Target, a DNRLRE domain-containing protein from Syntrophomonadaceae: MATRISWTTGPIASSSDMSSIRILGLNNTSYTRQVSVRLYDLSFTPKRQIFNNTYSLRPFETLTVNLDVSNLEAWEAQASAFSSSVRFYVTGRSSDGRNRPGTTVMNSELIRF

Starting binder, a nanobody of 126 residues: EVQLQASGGGLVQAGGSLRLSCAASGRTSGLYAMAWFRQAPGKEREFVTAILLDGGRTSYTDSVKGRFTISRDNAKNTVYLEMNSLKPEDTAVYYCATTEVVIFGRKPTPDDYAYWGQGTQVTVSS

A model of the two together, with the target as the first chain:
């Protein structure tokens, strides 16, 4: 029985030229894995969940999820899976579809919780 | 709240050409892929072609390779389908679809796409 593992970006401030974020999930295992992705609006106390979806990834598949953050002042992204060999990456993106280096949370920077 | 408007269908003789367009409006900033599907009478909706909106990578079902070309206008949230060398078998309602979510390595299915246009009829006479 595999235990659910979760990761968070922690809080991220939006900027005027950030319109979306991109979340990648890689199933780096030989088994089909369930992968969950969540987004929170931090303008509320408690924080408000504004996205929550689960995907079934076949072995070695890559998930990409784009989420509109253009009307958020601050946000937190979370991801979960039942194996630490499912890896995640989060980046902010400008309106022209380019990654924003200052808002990239690489796999090693996500905090397990 | 994404709206898609497809247009450009019609009646054409075999060997002819048509150009379809699909314009996206509403909350488009998260859109990642746009695709065309088609549905012939009595058949299930099937994948035709897709394009990634920020990299331009395209894919085609085998039966249309070399005859159909998908392209995009980055400034207008619009994709086009150029259909050449049309055959009676291409007769169908063509639907455009879009999504924020892609799983790479899979054959596209209608369930992979979140937002759909009304469709436009293409009829190819023999």
């Amino acid at each position: 029985m595999a235990t659910r593992i979760s990761w968070t970006t922690g809080p991220i401030a939006s900027s005027s030229d950030m319109s979306s974020i991109r979340i990648l999930g890689l199933n780096n295992t030989s088994y089909t894995r369930q992968v969950s992705v969540r987004l929170y609006d931090l303008s509320f106390t408690p924080k408000r969940q504004i996205f929550n979806n689960t995907y079934s990834l076949r072995p070695f598949e890559t998930l990409t999820v784009n989420l509109d953050v253009s009307n958020l002042e601050a946000w937190e992204a979370q991801a979960s899976a039942f194996s630490s060999s499912v890896r995640f990456y989060v980046t902010g993106r400008s309106s022209d579809g380019r990654n924003r280096p200052g808002t990239t949370v690489m796999n090693s920077e996500l905090i397990r919780f | 709240e994404v709206q898609l408007q497809a247009s450009g269908g019609g009646l054409v003789q075999a060997g002819g050409s048509l150009r379809l367009s699909c314009a996206a409006s509403g909350r488009t900033s998260g859109l990642y892929a746009m695709a065309w599907f088609r549905q012939a009478p009595g058949k299930e909706r099937e994948f035709v072609t897709a394009i990634l909106l920020d990299g331009g990578r395209t894919s085609y079902t085998d039966s249309v390779k070399g005859r159909f070309t998908i392209s995009r206008d980055n400034a207008k949230n619009t994709v086009y389908l150029e259909m050449n060398s049309l055959k009676p078998e291409d007769t169908a309602v063509y639907y455009c679809a879009t999504t924020e979510v892609v799983i790479f390595g899979r054959k596209p299915t209608p369930d992979d796409y979140a937002y759909w246009g009304q469709g436009t009829q293409v009829t190819v006479s023999s």

The site centres on the target strand from Glu61 to Asp68. The binder's CDR3 pairs with it backbone to backbone and reaches Tyr55 to Arg58 alongside, CDR1 lies near target Asn66 and Asp68, and CDR2 faces target Arg22 and Arg93. Numbering runs sequentially along each chain, not by an antibody scheme. All structures and binding outcomes here come from a computer model's predictions, not from measurements.

## Step 1: position 32

Problem: The binder's Tyr32, in CDR1, rests against target Arg22, Thr64 and Asn66. What does Tyr32→Trp do?

Solution: It is expected to hurt. Tryptophan touches the same three residues, so the contacts do not explain the loss. The starting design remains the running best.

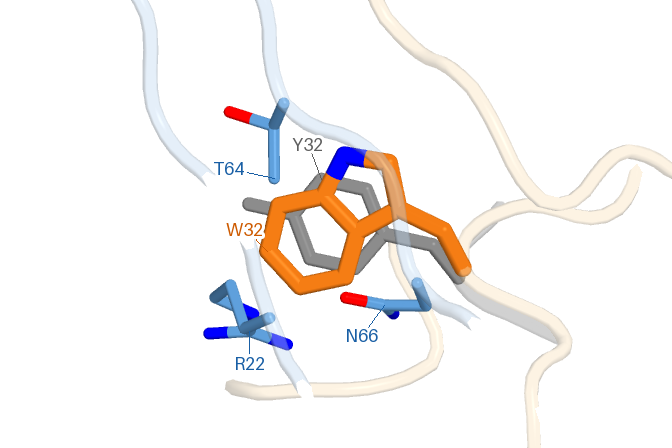
Tyr32→Trp beside target Arg22, Thr64 and Asn66, with the old side chain gray, the new one orange and target residues blue. These views use one predicted model apiece and draw its polar contacts as dashes; the text counts only contacts that most of the models share.

## Step 2: positions 29, 102 and 106

Problem: Binder Ser29 hydrogen-bonds to target Asp68, and Val102 pairs with the backbone of Thr64. Binder Arg106 forms a salt bridge with Glu61 and a hydrogen bond to the Ser56 backbone. How does Ser29→Phe/Val102→Ala/Arg106→His fare?

Solution: The trio is expected to hurt badly, and the model cannot place the binder reliably. Lost polar contacts may contribute, but no single mutation can be blamed.

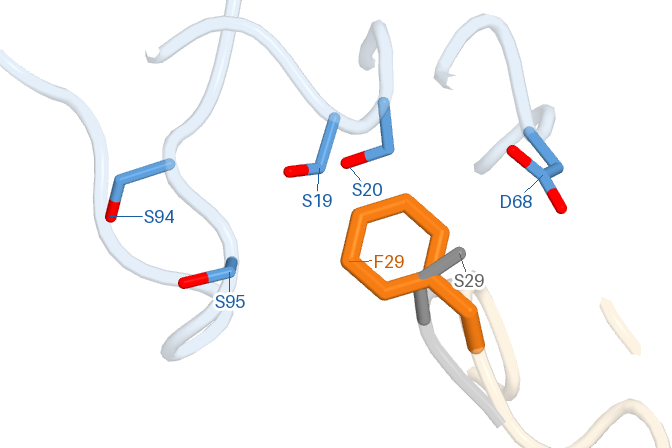
Ser29→Phe near target Ser19, Ser20 and Asp68.

## Step 3: positions 30, 31 and 103

Problem: The backbone of binder Gly30 hydrogen-bonds to target Asn66, which Leu31 only grazes. In CDR3, Ile103 sits against target Leu57, Glu61 and Leu63. What comes of Gly30→Met/Leu31→Met/Ile103→Met?

Solution: These mutations are expected to hurt severely, leaving no trustworthy complex. Flexible methionines may fit poorly here, though their separate effects are unknown.

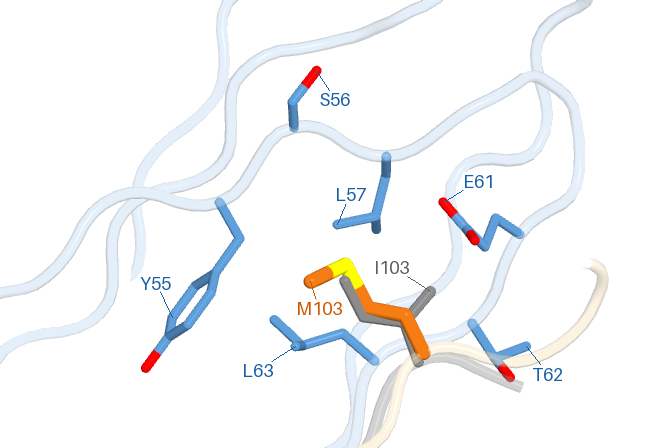
Ile103→Met among target Leu57, Glu61 and Leu63.

## Step 4: position 103

Problem: What happens with Ile103→Leu alone, at the binder's contact with target Leu57, Glu61 and Leu63?

Solution: It is expected to hurt greatly, and the binding mode becomes uncertain. The two side chains match in size and hydrophobicity, so shape probably matters. Isoleucine branches next to the backbone, which favors an extended strand.

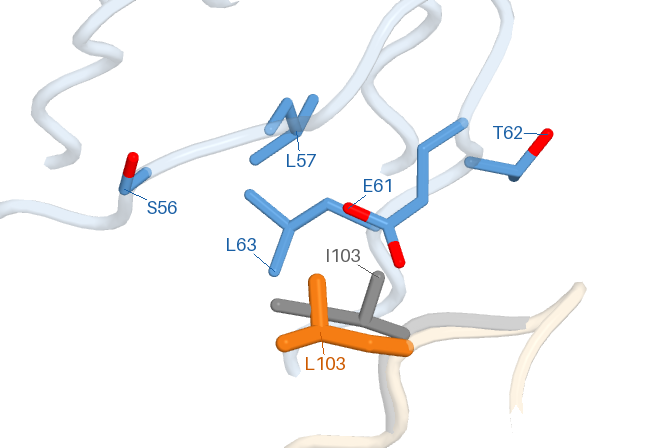
Ile103→Leu near target Leu57, Glu61 and Leu63.

## Step 5: position 29

Problem: Binder Ser29 offers CDR1 a hydrogen bond to target Asp68. What is the effect of Ser29→Asn?

Solution: This mutation is expected to help. Asn29 lies against Asp68 and hydrogen-bonds to target Ser70, so its longer amide side chain seems to suit this polar patch. The design becomes the running best.

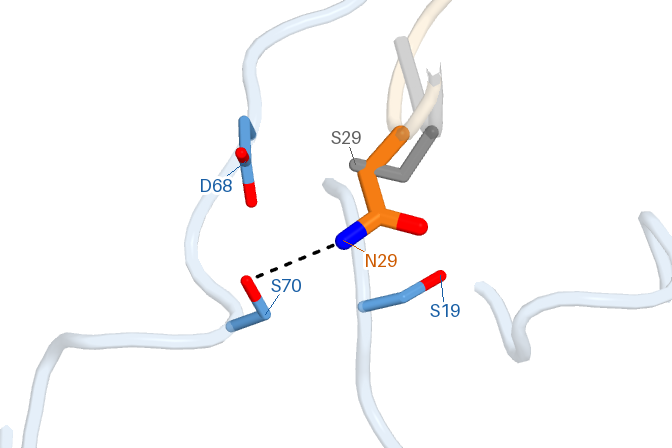
Ser29→Asn with target Ser19, Asp68 and Ser70.

## Step 6: position 104

Problem: Binder Phe104 pairs with the backbone of target Thr62 and leans on that residue. How does Phe104→Tyr compare?

Solution: Little difference is expected. Tyrosine keeps both contacts and adds a hydrogen bond to target Thr64, perhaps worth little more than the bond to water it replaces. The running best keeps Phe104.

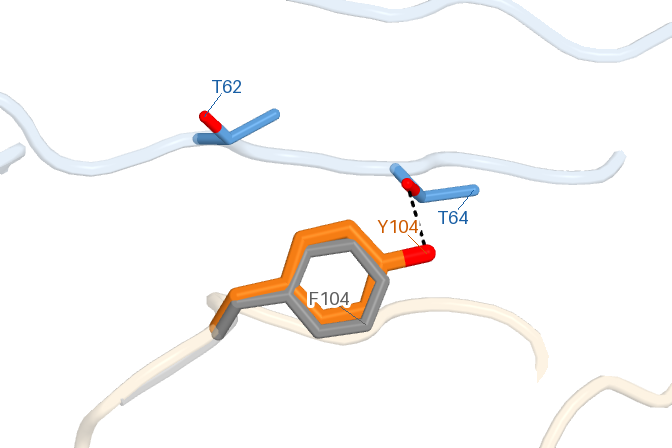
Phe104→Tyr beside target Thr62 and Thr64.

## Step 7: positions 30, 31 and 101

Problem: Binder Gly30 and Leu31 adjoin target Asn66, while Val101 nestles against Tyr55 and Val65. What does Gly30→Leu/Leu31→Asp/Val101→Leu do?

Solution: The combination is expected to hurt heavily, and no dependable placement emerges. Extra bulk at 30 or 101, or the new charge at 31, could be responsible.

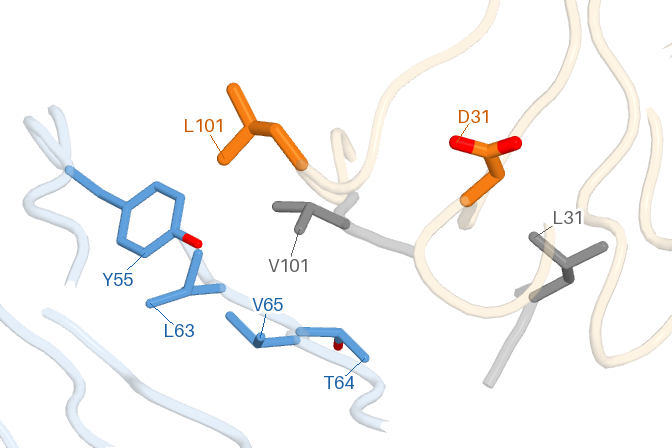
Val101→Leu and Leu31→Asp, with target Tyr55, Leu63, Thr64 and Val65.

## Step 8: position 54

Problem: In CDR2, binder Asp54 forms salt bridges with target Arg22 and Arg93. What follows from Asp54→Glu?

Solution: Predicted binding is about the same. Glutamate keeps both bridges, suggesting that the flexible arginines accommodate an acid of either length. Asp54 stays.

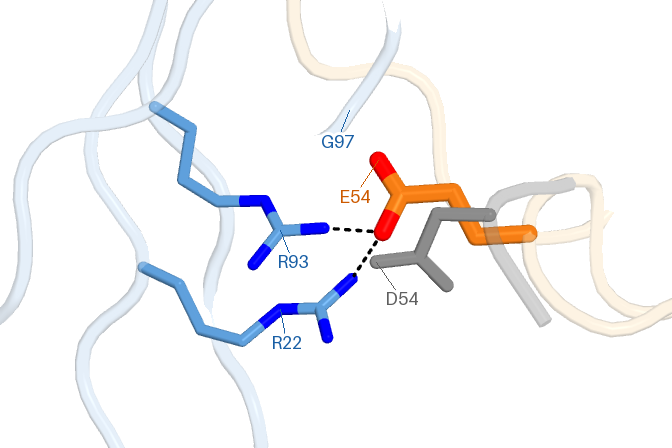
Asp54→Glu facing target Arg22 and Arg93.

## Step 9: position 103

Problem: Binder Ile103 touches target Leu57, Glu61 and Leu63. How does Ile103→Trp fare?

Solution: Tryptophan is expected to hurt. It still touches Glu61 and Leu63, trades Leu57 for Tyr55, and hydrogen-bonds to the target's Ser56 backbone. Binder Arg106 loses its own bond to Ser56 and its packing against Glu61, so the large ring appears to gain contacts at a neighbor's expense.

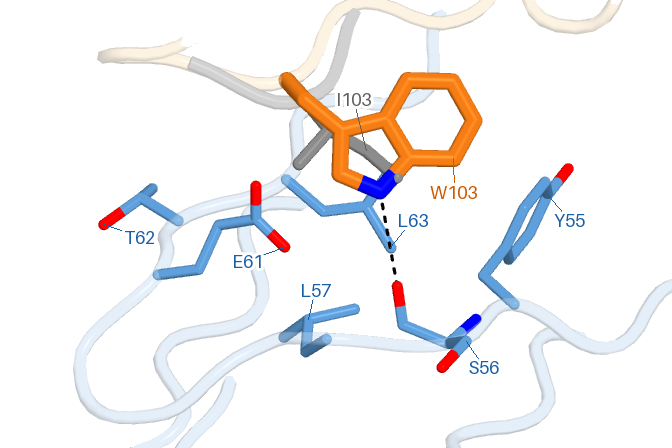
Ile103→Trp among target Tyr55, Ser56, Leu57, Glu61 and Leu63.

## Step 10: position 103

Problem: What does Ile103→Asn do where the binder meets target Leu57, Glu61 and Leu63?

Solution: It is expected to hurt badly, with no credible complex modelled. An amide is probably a poor partner for two leucines. Since leucine also fares badly at 103, the loss of isoleucine's shape may count as much as polarity.

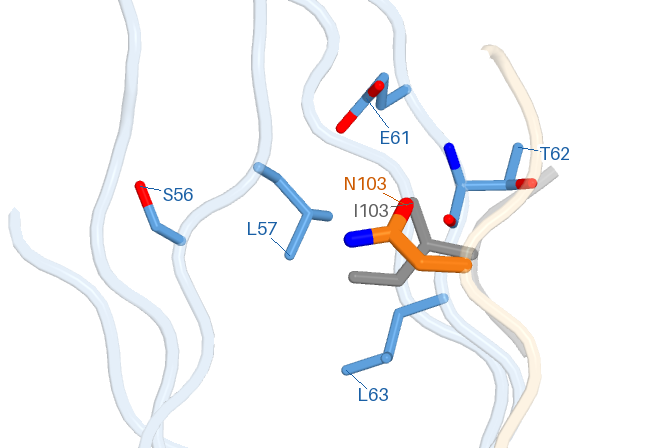
Ile103→Asn near target Leu57, Glu61 and Leu63.

## Step 11: position 29

Problem: Binder Asn29 contacts target Asp68 and hydrogen-bonds to Ser70. What comes of Asn29→Phe?

Solution: The swap is expected to hurt. The ring touches target Ser19, Asp68 and Ser70 but cannot replace the hydrogen bond, and it likely shields polar groups from water without satisfying them. Asn29 is retained.

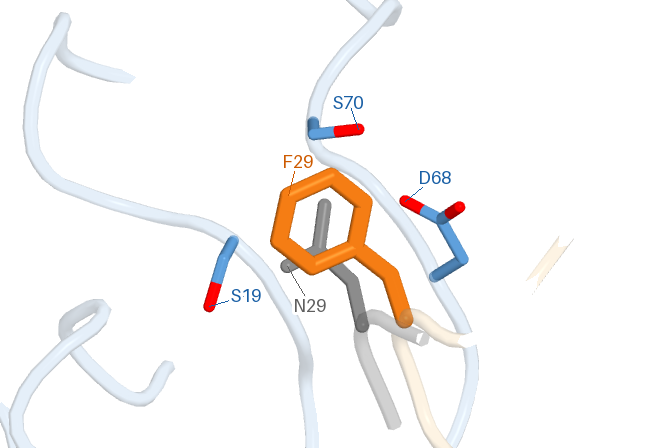
Asn29→Phe with target Ser19, Asp68 and Ser70.

## Step 12: position 101

Problem: Binder Val101 lies against target Tyr55 and Val65. What is the effect of Val101→Gln?

Solution: Glutamine is expected to hurt severely, and the model loses confidence in where the binder sits. This hydrophobic spot probably prefers a compact, nonpolar side chain. That reading also fits the loss with leucine in step 7, although other mutations accompany it there.

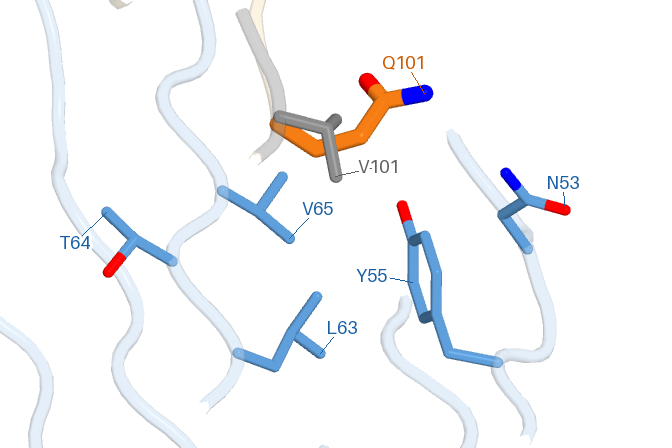
Val101→Gln near target Tyr55, Leu63 and Val65.

## Step 13: positions 30, 32 and 102

Problem: Binder Gly30 bonds through its backbone to target Asn66, Tyr32 touches Arg22, Thr64 and Asn66, and Val102 pairs with Thr64. How does Gly30→Ser/Tyr32→Ala/Val102→Ile fare?

Solution: Together they are expected to help, giving a new running best. Ser30 rests on target Asn66, Leu67 and Asp68, while Ala32 only brushes Asn66. Ile102 keeps the backbone pairing and adds packing against Thr64.

Binder Arg27 now lies against Asp68 in place of Asn29, whose backbone gains hydrogen bonds to target Ser20 and Arg93. Removing the tyrosine ring may let CDR1 settle differently, but the credit belongs to the whole set.

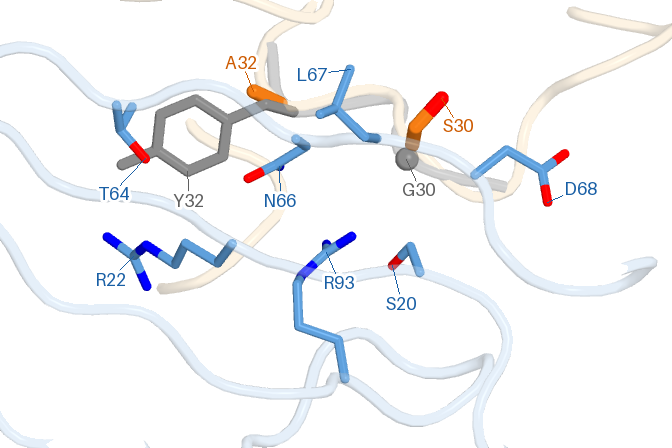
Gly30→Ser and Tyr32→Ala near target Arg22, Thr64, Asn66, Leu67 and Asp68.

## Step 14: position 106

Problem: Binder Arg106 bridges to target Glu61 and bonds to the Ser56 backbone, but also lies against the like-charged Arg58. What does Arg106→Ala do?

Solution: It is expected to hurt. Alanine hardly reaches Arg58 or Glu61, and binder Asn29 loses its bond to target Ser70 while regaining contact with Asp68. Arginine's interactions apparently outweigh any repulsion from Arg58.

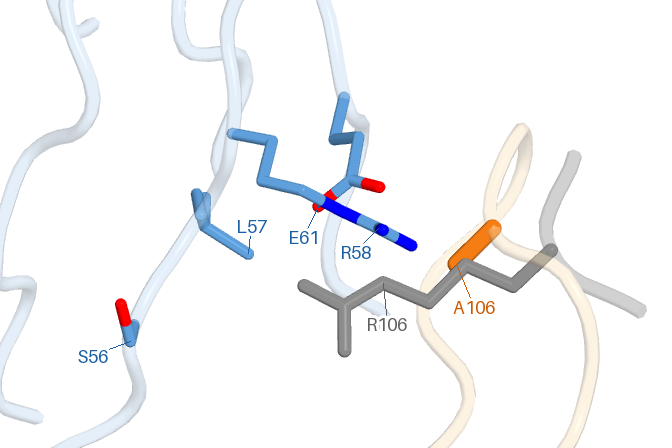
Arg106→Ala near target Ser56, Arg58 and Glu61.

## Step 15: positions 31, 102 and 106

Problem: Binder Leu31 skims target Asn66 and Arg93, Ile102 pairs with and presses on Thr64, and Arg106 engages Ser56, Arg58 and Glu61. What follows from Leu31→Ile/Ile102→Phe/Arg106→His?

Solution: This set is expected to hurt greatly. Ile31 gains a backbone hydrogen bond to Asn66, but Phe102 keeps only the backbone pairing, and His106 scarcely meets Arg58 or Glu61. The lost packing and salt bridge are plausible causes that this step cannot separate.

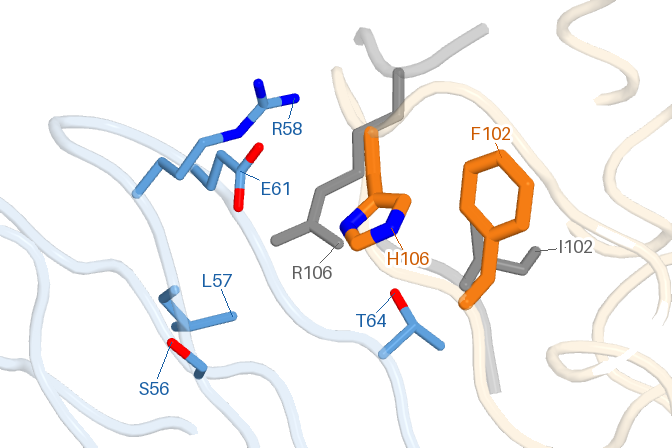
Arg106→His and Ile102→Phe with target Ser56, Arg58, Glu61 and Thr64.

## Step 16: position 106

Problem: Binder Arg106 holds target Glu61 and the Ser56 backbone, next to Arg58. How does Arg106→Ser compare?

Solution: Serine is expected to hurt. It hydrogen-bonds to Arg58 and Glu61, but the salt bridge and the Ser56 bond are gone. As with alanine, the likely shortfall is reach and positive charge, and Arg106 stays.

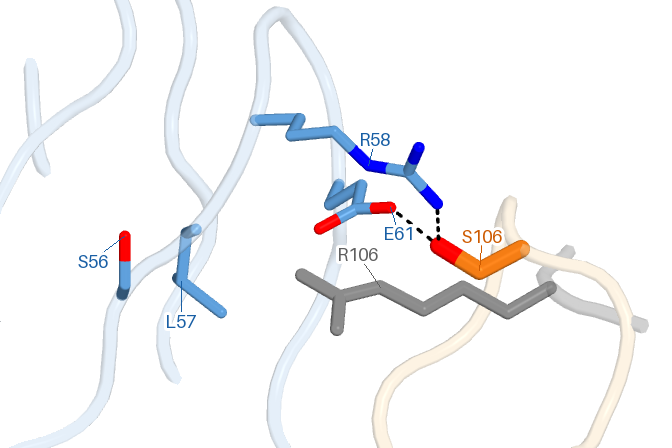
Arg106→Ser near target Ser56, Arg58 and Glu61.

## Step 17: position 104

Problem: In the running best, binder Phe104 pairs with target Thr62 and touches both Thr62 and Thr64. What does Phe104→Tyr do in this setting?

Solution: Here it is expected to help, and it is carried forward. Tyrosine preserves those contacts and hydrogen-bonds to Thr64. The same bond brings no clear gain in step 6, so the mutations from step 13 may position the ring more favorably.

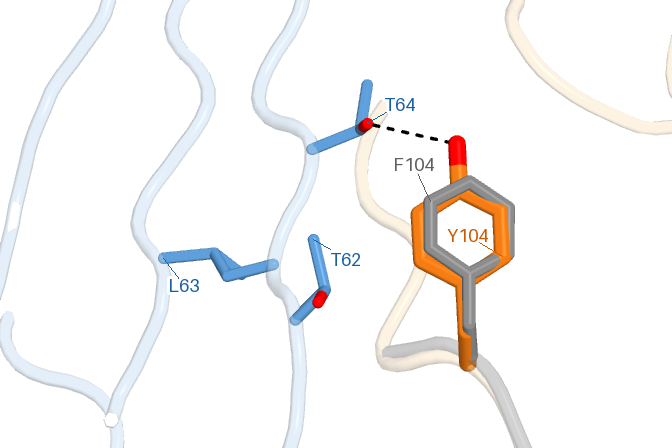
Phe104→Tyr beside target Thr62, Leu63 and Thr64.

## The resulting design

The best design overall carries Ser29→Asn/Gly30→Ser/Tyr32→Ala/Val102→Ile/Phe104→Tyr. It is predicted to bind far better than the start, with a confidently modelled interface.

Its sequence: EVQLQASGGGLVQAGGSLRLSCAASGRTNSLAAMAWFRQAPGKEREFVTAILLDGGRTSYTDSVKGRFTISRDNAKNTVYLEMNSLKPEDTAVYYCATTEVIIYGRKPTPDDYAYWGQGTQVTVSS

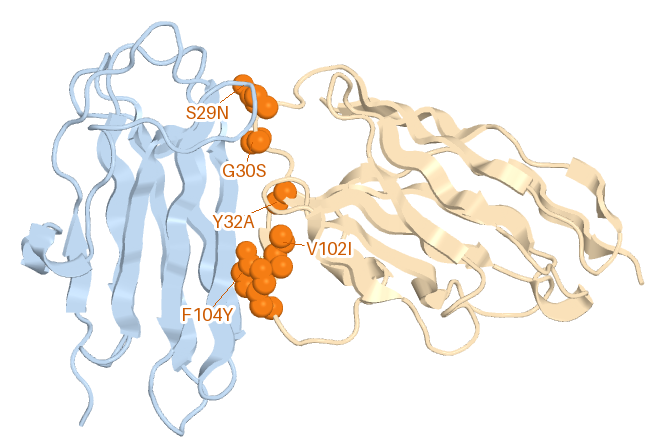
The final complex, target pale blue and binder pale orange, with side chains that differ from the start as orange spheres.

## What this target wants

The predictions favor a CDR3 that pairs as a strand, with binder positions 100, 102 and 104 bonded to the backbone of target Asn66, Thr64 and Thr62. Between them, Val101 and Ile103 supply branched, hydrophobic side chains for the patch around target Tyr55, Leu57 and Val65. Position 103 is especially demanding, with leucine, asparagine and tryptophan all disfavored. Tyrosine at 104 can add a useful bond to Thr64, depending on its surroundings.

Opposite charges flank this core. Binder Arg106 meets target Glu61, Arg27 meets Asp68, and either acid at 54 meets Arg22 and Arg93. In CDR1 the predictions favor asparagine at 29, and small residues at 30 and 32 in combination with Ile102.

They argue against phenylalanine at 29, tryptophan at 32, glutamine at 101 and short, neutral side chains at 106.